The binder covers a helix near the C-terminus of its target, a DUF6948 domain-containing protein from Alphaproteobacteria, along with the tail that follows and a neighbouring loop. Alanines on the helix and an isoleucine on the loop make a nonpolar patch, bordered by polar and charged side chains.

The target sequence: MTEQTQTTHPEVGKYCIIRTYSAGVHAGTVAQVSADWHQVTLNASRRIWRWEGAFTLSAVSQTGIDIETSRVAVVVPVIYLNDVIEIIPTTSQARATIEAAHG

The starting design, a 73-residue minibinder: GPFRFRSDADYESMIEIARDIANRLGVSFSRVMRVFYRKFKGDVEGLSDEEKRILEFASNNYDEAQRYFRRLR

Co-folded model of the target and the binder:
């Protein structure tokens, strides 16, 4: 049974950075979060292989990345992530930098 | 940052405009965002003809985009 049937996770619909335990860091629009928060479905998701211009993901979530030197993968329409350990909503400023990065 | 807006609401508006353009023109959202970044950075020399049309479309069809681009000059 889907859990999200009870209540929608507060971050559904928001652009977030997702840190996974062993599948890297991703950014996209949260479509679904499992009841235990360990599984996240992202729409229009891009993996962030390397972020520059900010030291931590907390800072990245607020001010974004250096578009020229960071490494962000091409967008995928949807990704299903397991072993999620952080769901970090971004500012629109930060989102703009991630979305503009060249794949 | 590279987009020179002072408020997050302006960044949000730019993202919404870029998404609408991507949908209307059938081009990728990332490409529109990158074209906007190049315009705000003042580095449009390498844009393709299609990318220049994206800028023109934005200026002609969105008052807010026109204002953003005008504030650069």
């Amino acid at each position: 049974m889907t859990e999200q049937t009870q209540t929608t996770h507060p971050e559904v619909g928001k652009y977030c950075i997702i840190r996974t335990y062993s599948a890297g860091v991703h950014a996209g629009t949260v479509a679904q979060v499992s009841a235990d928060w360990h599984q996240v479905t992202l729409n229009a998701s891009r993996r962030i292989w390397r972020w520059e211009g900010a030291f931590t993901l907390s800072a990245v979530s607020q001010t974004g990345i250096d578009i020229e030197t960071s490494r962000v993968a091409v967008v995928v329409p949807v990704i299903y992530l397991n072993d999620v350990i952080e769901i970090i909503p971004t500012t629109s400023q930060a989102r703009a930098t991630i979305e503009a990065a060249h794949g | 940052g590279p987009f020179r807006f002072r408020s997050d609401a302006d960044y949000e508006s730019m993202i919404e405009i870029a998404r609408d353009i991507a949908n209307r023109l059938g081009v990728s959202f990332s490409r529109v965002m990158r074209v906007f970044y190049r315009k705000f950075k003042g580095d449009v020399e390498g844009l393709s003809d299609e990318e220049k049309r994206i800028l023109e479309f934005a200026s002609n069809n969105y008052d807010e985009a026109q204002r953003y681009f005008r504030r650069l000059r």

All structures and binding outcomes here are computed predictions, not measurements. Each mutant is made from, and compared with, the best design so far, called the parent sequence.

## Mutant 1

The changes are Asp8Glu and Tyr37Arg. Asp8, on the binder's first helix, rests against target Thr91 and Ser92 and hydrogen-bonds to the backbone of Ser92 and Gln93. Tyr37, on the second helix, lies against target Ile67 and Glu68. The predicted interaction loses much of its strength, and no reliable placement emerges. A longer acid may misalign the hydrogen bonds, or arginine may suit the isoleucine poorly.

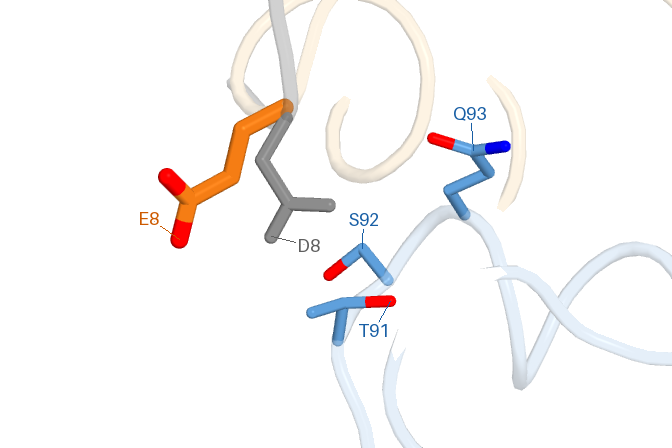
Asp8Glu beside target Thr91, Ser92 and Gln93, with the old side chain gray, the new one orange and target residues blue. The close-ups each come from a single predicted structure, whose polar contacts are dashed; the text counts only contacts that most of the models share.

## Mutant 2

Glu16Ser, Glu45Ser and Asp63Ser remove acids from the binder's first helix, a loop and the fourth helix, none in steady contact with the target. Predicted binding is greatly diminished, with no dependable pose. The contacts do not explain why.

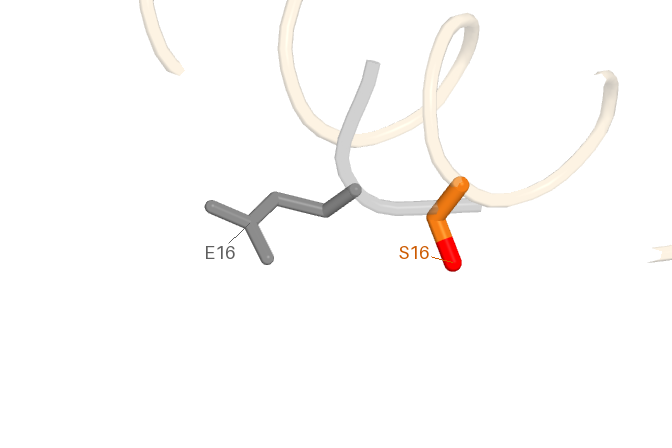
Glu16Ser, with no target residue close enough to draw.

## Mutant 3

Glu16Ser and Asp63Ser now replace the same two noncontacting acids while Glu45 stays. Modelled binding again falls far short of the parent sequence, without a settled pose. The loss therefore does not require Glu45Ser, though its cause remains unclear.

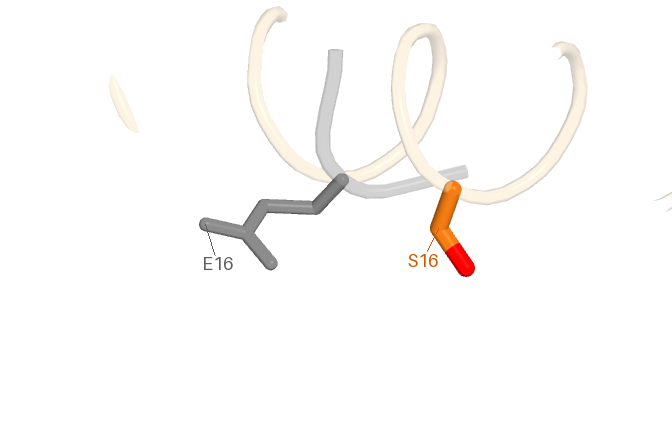
The Glu16Ser site, with no target residue in range.

## Mutant 4

Phe3Tyr adds a hydroxyl to a ring in the binder's N-terminal loop that touches target Ile67 and Ala96, and Tyr37Lys replaces the ring against target Ile67 and Glu68. The pair sharply weakens predicted affinity and leaves the placement uncertain. Added polarity around the isoleucine is a plausible cost.

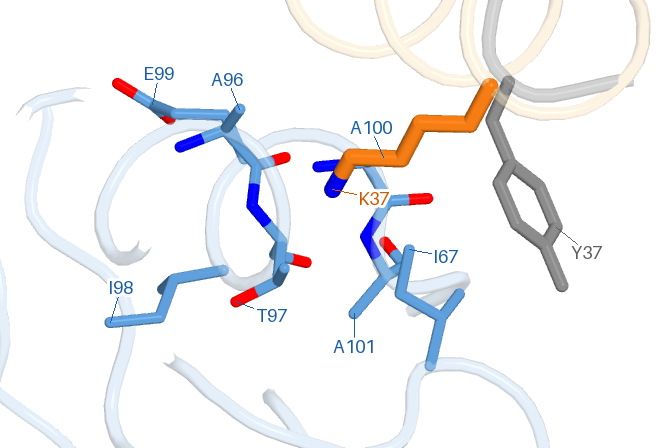
Tyr37Lys with target Ile67 and the stretch from Ala96 to Ala101.

## Mutant 5

Gly1Ala and Glu12Met alter residues that only graze target Gln93 and Ser92, respectively. If we introduce both, we see much looser predicted binding. No convincing complex forms, which such marginal contacts cannot account for.

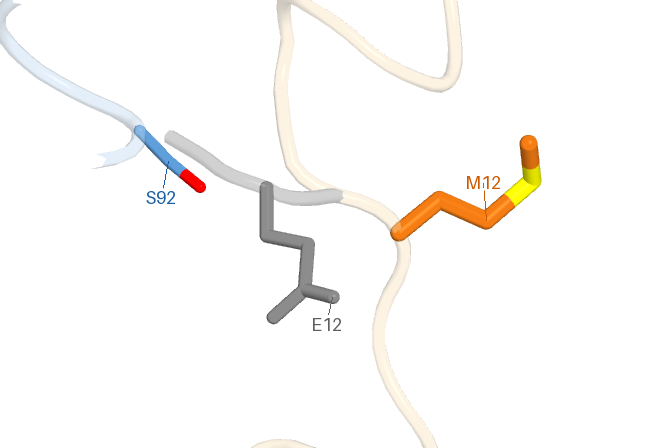
Glu12Met beside target Ser92.

## Mutant 6

This mutant combines Glu12Arg, Ile15Leu and Arg34Ala. Glu12 brushes target Ser92, Ile15 sits against target Ser92, Arg95 and Ala96, and Arg34 touches target His102 while hydrogen-bonding to the backbone of Ala100 and Ala101. With all three introduced, binding is expected to weaken greatly, and the pose is unresolved. Alanine has no side-chain donor for those bonds, which may contribute.

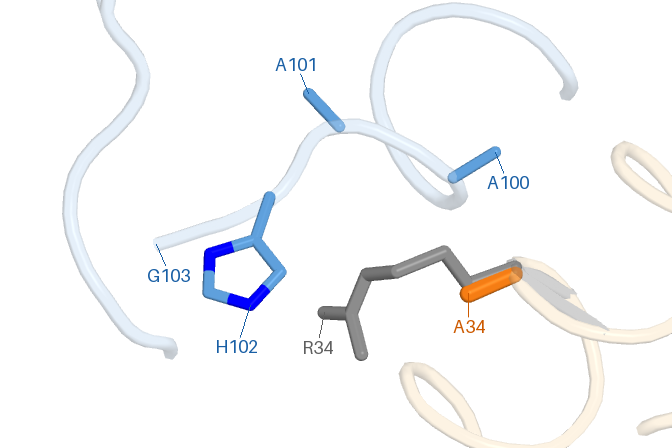
Arg34Ala with target Ala100, Ala101, His102 and Gly103.

## Mutant 7

Ile15Ser, Glu16Ser and Tyr37Ile come together. Ile15 leans on the target helix, Glu16 has no steady partner, and Tyr37 covers target Ile67 and Glu68. The predicted interaction gains strength, and this becomes the parent sequence, with all three changes kept.

The binder shifts. Ile37 meets target Ile67, Ala96 and Thr97, while neither serine makes a lasting contact. Binder Phe3 gains a backbone hydrogen bond to target Gln93 and contact with Thr97, and binder Phe5 reaches target Ala96. Binder Asp8 lets go of target Thr91 and Ser92. A compact aliphatic residue at 37 probably suits the nonpolar patch, although shrinking residue 15 may also permit the shift.

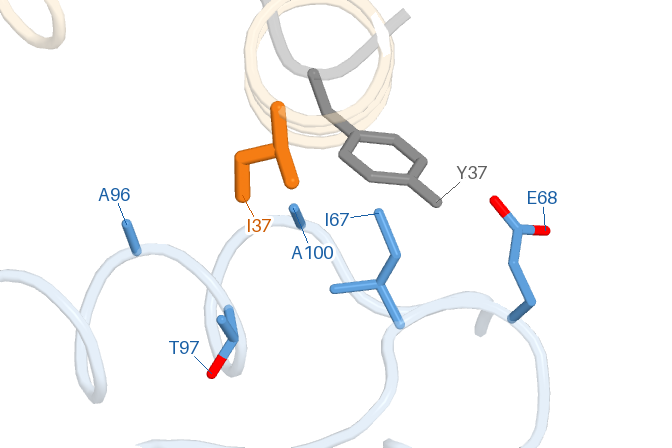
Tyr37Ile among target Ile67, Glu68, Ala96, Thr97 and Ala100.

## Mutant 8

The changes are Tyr11His, Arg34Phe and Arg38Tyr. Tyr11 lies along target Ser92, Arg95 and Ala96, hydrogen-bonding to Arg95 and Glu99. Arg34 touches target Ile67, Ala100 and His102 and bonds to the Ala100 backbone, while Arg38 forms a salt bridge with target Glu68. Computed binding is severely diminished, with no trustworthy pose. The aromatic rings at 34 and 38 cannot reproduce that backbone bond and ion pair, a likely part of the cost.

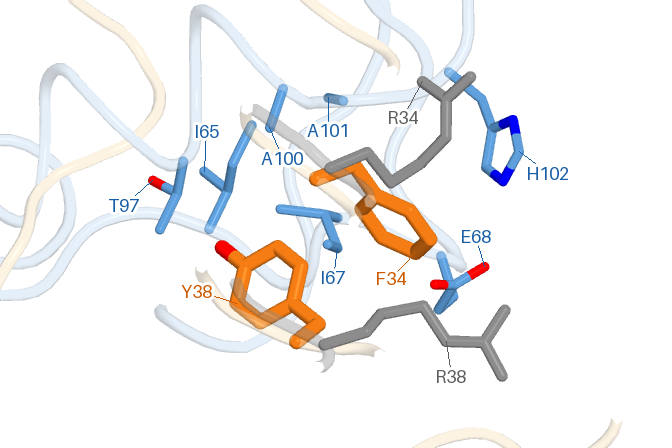
Arg34Phe and Arg38Tyr near target Ile67, Glu68, Ala100 and His102.

## Mutant 9

Val32Ala and Phe40Met on the second helix, and Ser59Ile on the third, replace residues with no regular target contact. Predicted binding roughly parallels that of the parent sequence, which is retained. The new side chains also stay off the target, consistent with the unchanged result.

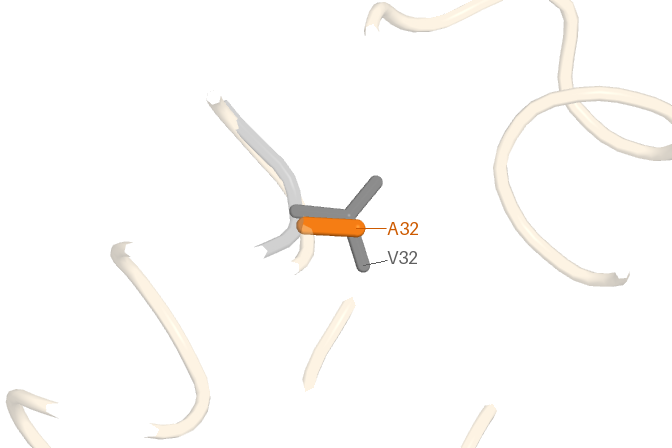
Val32Ala, with no target residue near enough to show.

## Mutant 10

Pro2Asn and Lys41Gln alter residues that originally met target Thr97 and Glu68, respectively, but have no steady partner in the current parent sequence. Together they weaken predicted affinity. Neither new residue engages the target. Binder Phe5 picks up target Ser92, while binder Arg34 loses its packing and hydrogen bond with target Ala100. The effect may be indirect, through a more flexible loop or reduced positive charge.

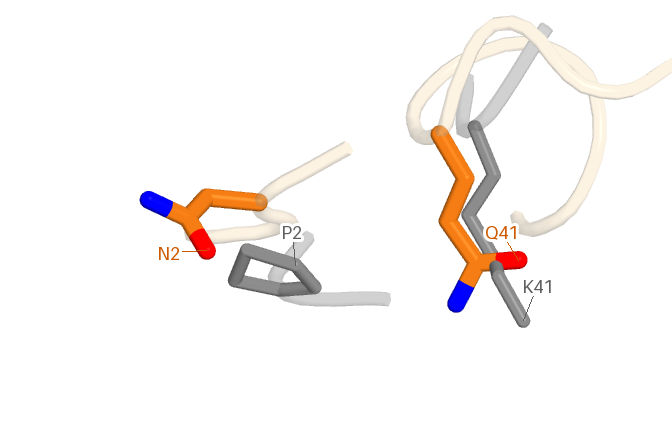
Pro2Asn and Lys41Gln, with no target residue within drawing distance.

## Mutant 11

Phe40Met returns with Tyr68Ile, on the binder's fourth helix. Neither old residue holds a target contact. If we introduce the pair, we see tighter predicted binding, and both enter the parent sequence.

Both sites remain off the interface, but binder Phe5 gains contact with target Ser92 and Gln93. Repacking within the binder might adjust how its loop is presented. The neutral result of mutant 9, which also carries Phe40Met, hints at a role for Tyr68Ile without isolating it.

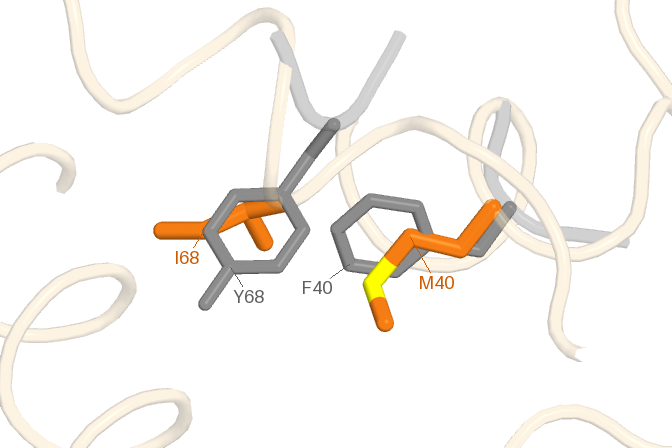
Phe40Met and Tyr68Ile, with no target residue close enough to appear.

## Mutant 12

Phe29Leu, Arg34Glu and Ile37Val all lie on the second helix. Phe29 rests on target Glu99, Arg34 spans target Ile67, Ala100 and His102, and Ile37 touches target Ile67 and Ala96. With these in place, binding is predicted to weaken sharply, and no clear pose remains. Glutamate cannot donate a hydrogen bond to the target backbone, and the two smaller hydrophobic residues may leave gaps.

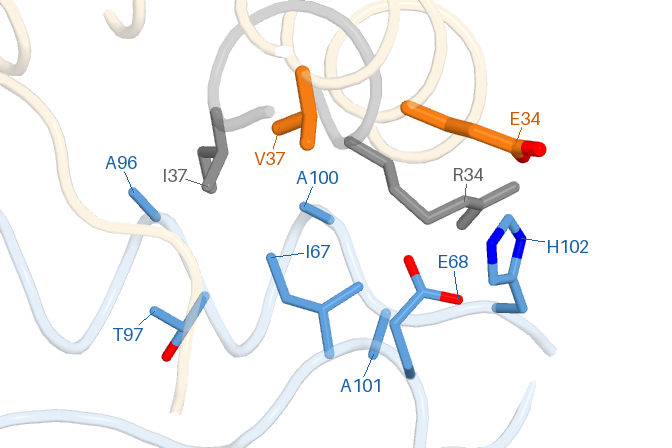
Arg34Glu and Ile37Val facing target Ile67, Glu68, Ala96, Ala100 and His102.

## Mutant 13

Here we have Arg4Lys, Phe29Lys and Arg34Leu. Arg4 only skims target Gln93, Phe29 covers target Glu99, and Arg34 bonds to the backbone of target Ala100. The modelled interaction loses a great deal of strength and has no reliable geometry. Losing the ring at 29 or the donor at 34 seems likelier to matter than the conservative swap at 4.

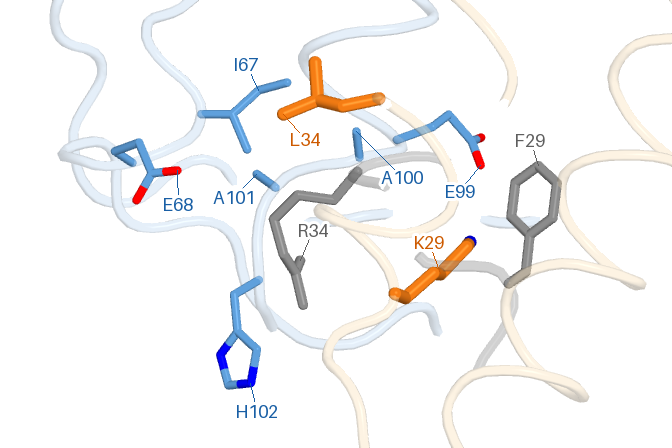
Arg34Leu and Phe29Lys with target Ile67, Glu68 and Glu99 through His102.

## Mutant 14

Phe3Leu and Phe5Leu accompany Arg34Ile. Phe3 contacts target Gln93 and Thr97, Phe5 contacts target Ser92, Gln93 and Ala96, and Arg34 holds the end of the target helix. Predicted binding is heavily diminished, and the binder cannot be placed with confidence. Removing two rings and a donor may loosen both ends of the interface at once.

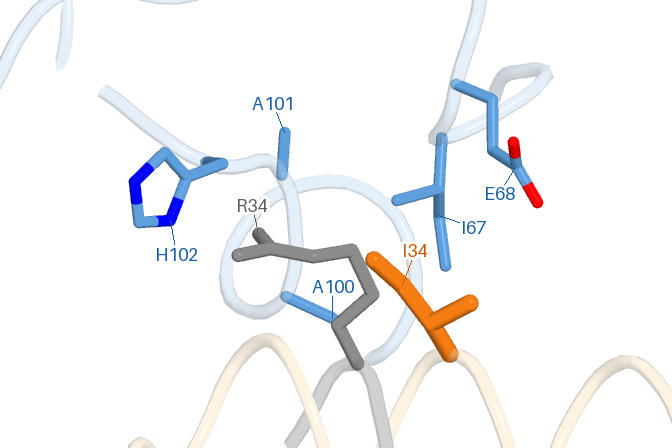
Arg34Ile beside target Ile67, Glu68 and Ala100 through His102.

## Mutant 15

Phe29Leu is paired with Ser30Met. Phe29 lies on target Glu99, while Ser30 hydrogen-bonds to target Arg46 and the backbone of Glu99, Ala100 and Ala101. In predicted binding this mutant badly underperforms the parent sequence, with no settled placement. Serine appears to cap the end of the target helix, a job bulky methionine cannot do, though the lost ring may also count.

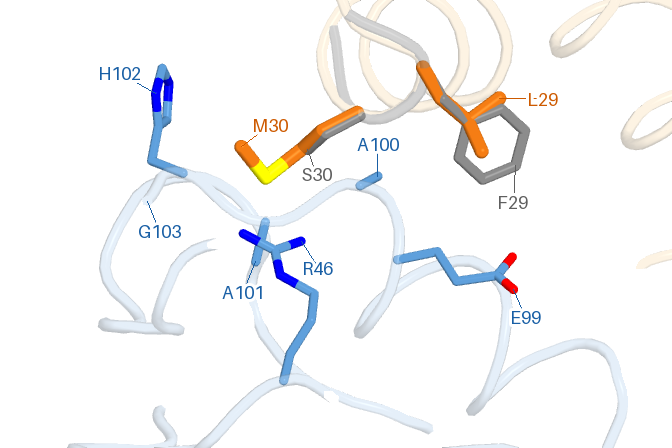
Ser30Met and Phe29Leu with target Arg46 and Glu99 through Gly103.

## Mutant 16

The changes are Asp10Glu, Tyr11Leu and Arg34His. Asp10 has no steady contact, Tyr11 lies on the target helix and bonds to its Arg95 and Glu99, and Arg34 engages target Ile67, Ala100 and His102. The combination improves predicted affinity, and all three changes pass into the parent sequence.

Glu10 stays off the target. Leu11 gives up the tyrosine's hydrogen bonds and nestles against target Ser92, Gln93 and Ala96. His34 still touches target Ile67 and His102, keeps the bond to the Ala100 backbone and adds one to His102. In the N-terminal loop, Pro2 settles onto target Gly53, Thr63 and Gly64, while Phe3 releases target Gln93 and Phe5 leaves target Ser92. Histidine probably works because it can both pack and donate a hydrogen bond, but the gain cannot be assigned to one change.

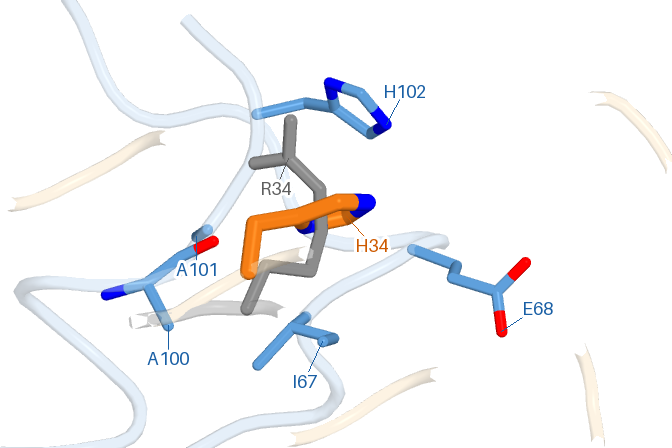
Arg34His with target Ile67, Glu68, Ala100, Ala101 and His102.

## Mutant 17

Phe3Met and Phe5Ile replace the loop's two rings. Phe3 now only grazes target Thr97, whereas Phe5 lies against target Gln93 and makes a backbone hydrogen bond to it. If we introduce both, we see far looser computed binding.

Met3 reaches target Gln93, but Ile5 scarcely touches it, and binder Pro2 leaves target Gly53, Thr63 and Gly64. Binder Ser30 gains a bond to target Arg46, and binder Met33 and Ile37 meet target Ala96, apparently without compensating. The rings may help hold the loop in place.

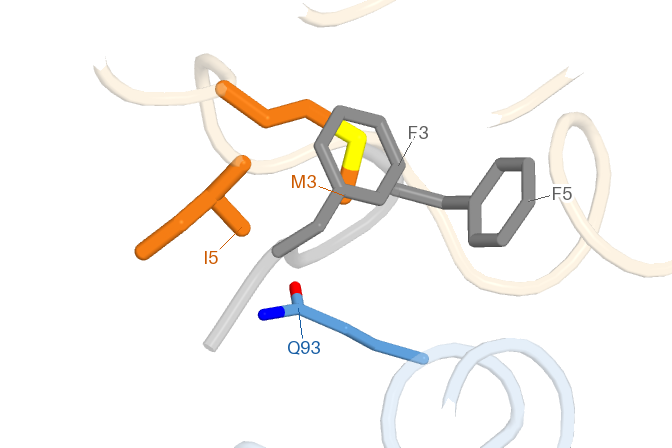
Phe3Met and Phe5Ile beside target Gln93.

## Mutant 18

Phe5Glu replaces the ring against target Gln93, and Asp43Glu lengthens a binder loop acid near the like-charged target Glu68. With both introduced, binding is expected to weaken greatly.

The binder shifts, and neither glutamate holds a contact. Binder Pro2 again loses its site, although Ser30, Met33 and His34 gain contacts with target Arg46, Ala96 and Glu68, respectively. As in mutant 17, losing Phe5 may unseat the loop.

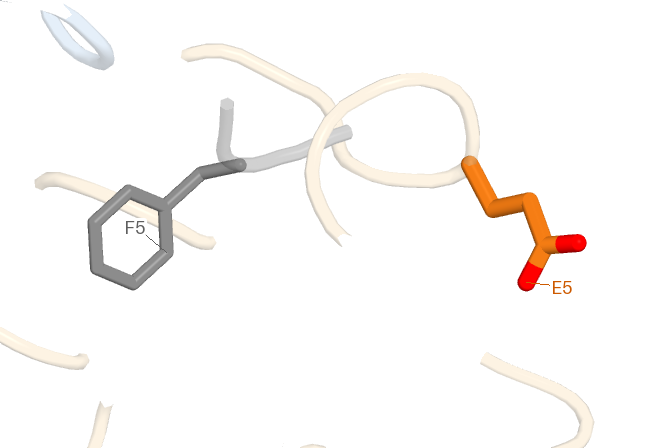
Phe5Glu, with no target residue near enough to draw.

## Mutant 19

This mutant combines Gly1Gln, His34Arg and Lys41Gly. Gly1 brushes target Gly53, His34 bonds to target Ala100 and His102, and Lys41 now forms salt bridges with target Asp66 and Glu68. The predicted interaction loses much of its strength, leaving no dependable pose. Arginine at 34 serves in earlier parent sequences, so suspicion falls on glycine, which removes the salt bridges and may destabilize the helix, though no change is tested alone.

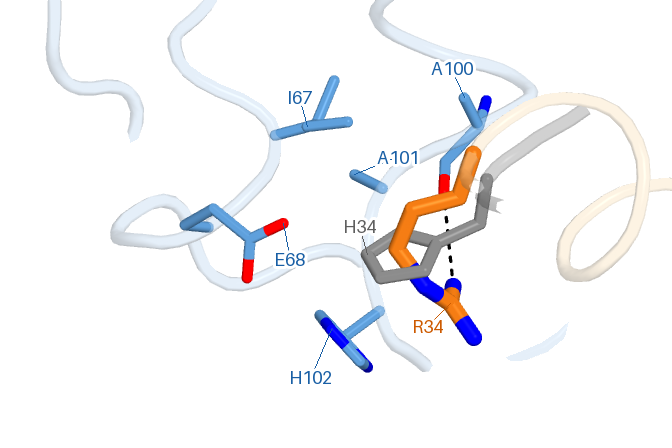
His34Arg near target Ile67, Glu68 and Ala100 through His102.

## What this target wants from a binder

The best design is mutant 16, predicted to bind far better than the start. It carries Asp10Glu, Tyr11Leu, Ile15Ser, Glu16Ser, Arg34His, Tyr37Ile, Phe40Met and Tyr68Ile.

Its sequence: GPFRFRSDAELESMSSIARDIANRLGVSFSRVMHVFIRKMKGDVEGLSDEEKRILEFASNNYDEAQRIFRRLR

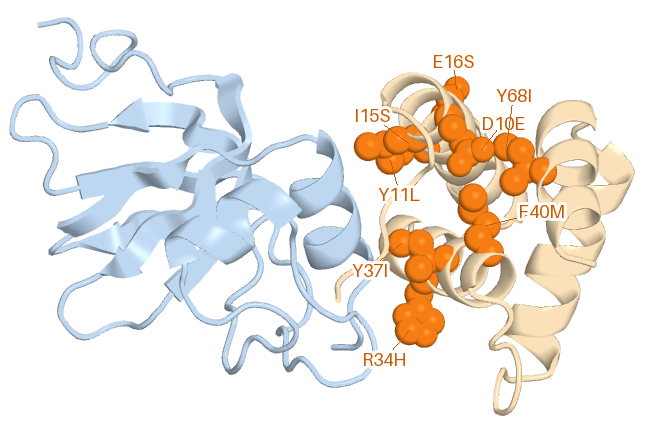
The whole final complex, with the target pale blue, the binder pale orange and side chains that differ from the start as orange spheres.

Because the changes come in groups, preferences at single positions are inferences. On the binder's second helix, the predictions favor nonpolar packing: Phe29 on target Glu99, Met33 on target Ala100 and Ile37 on target Ile67. Beside these they favor hydrogen-bond donors for the end of the target helix, a small serine at 30 and histidine at 34, where arginine also serves in earlier designs. Positive side chains at 38 and 41 complement the target's acidic loop at Asp66 and Glu68.

Toward the binder's N-terminus, the predictions favor Asp8 bonding to target Ser92 and Gln93, and leucine at 11 against the target helix. They also favor phenylalanines at 3 and 5, in a loop that lays Pro2 on target Gly53 and Thr63 through Ile65.

The things to avoid, on these predictions, are nonpolar or acidic residues at 34, bulk at 30, positive charge at 37, and loss of Lys41 or of the rings at 3, 5 and 29. Positions off the interface also deserve care, since changes there move predicted binding in both directions.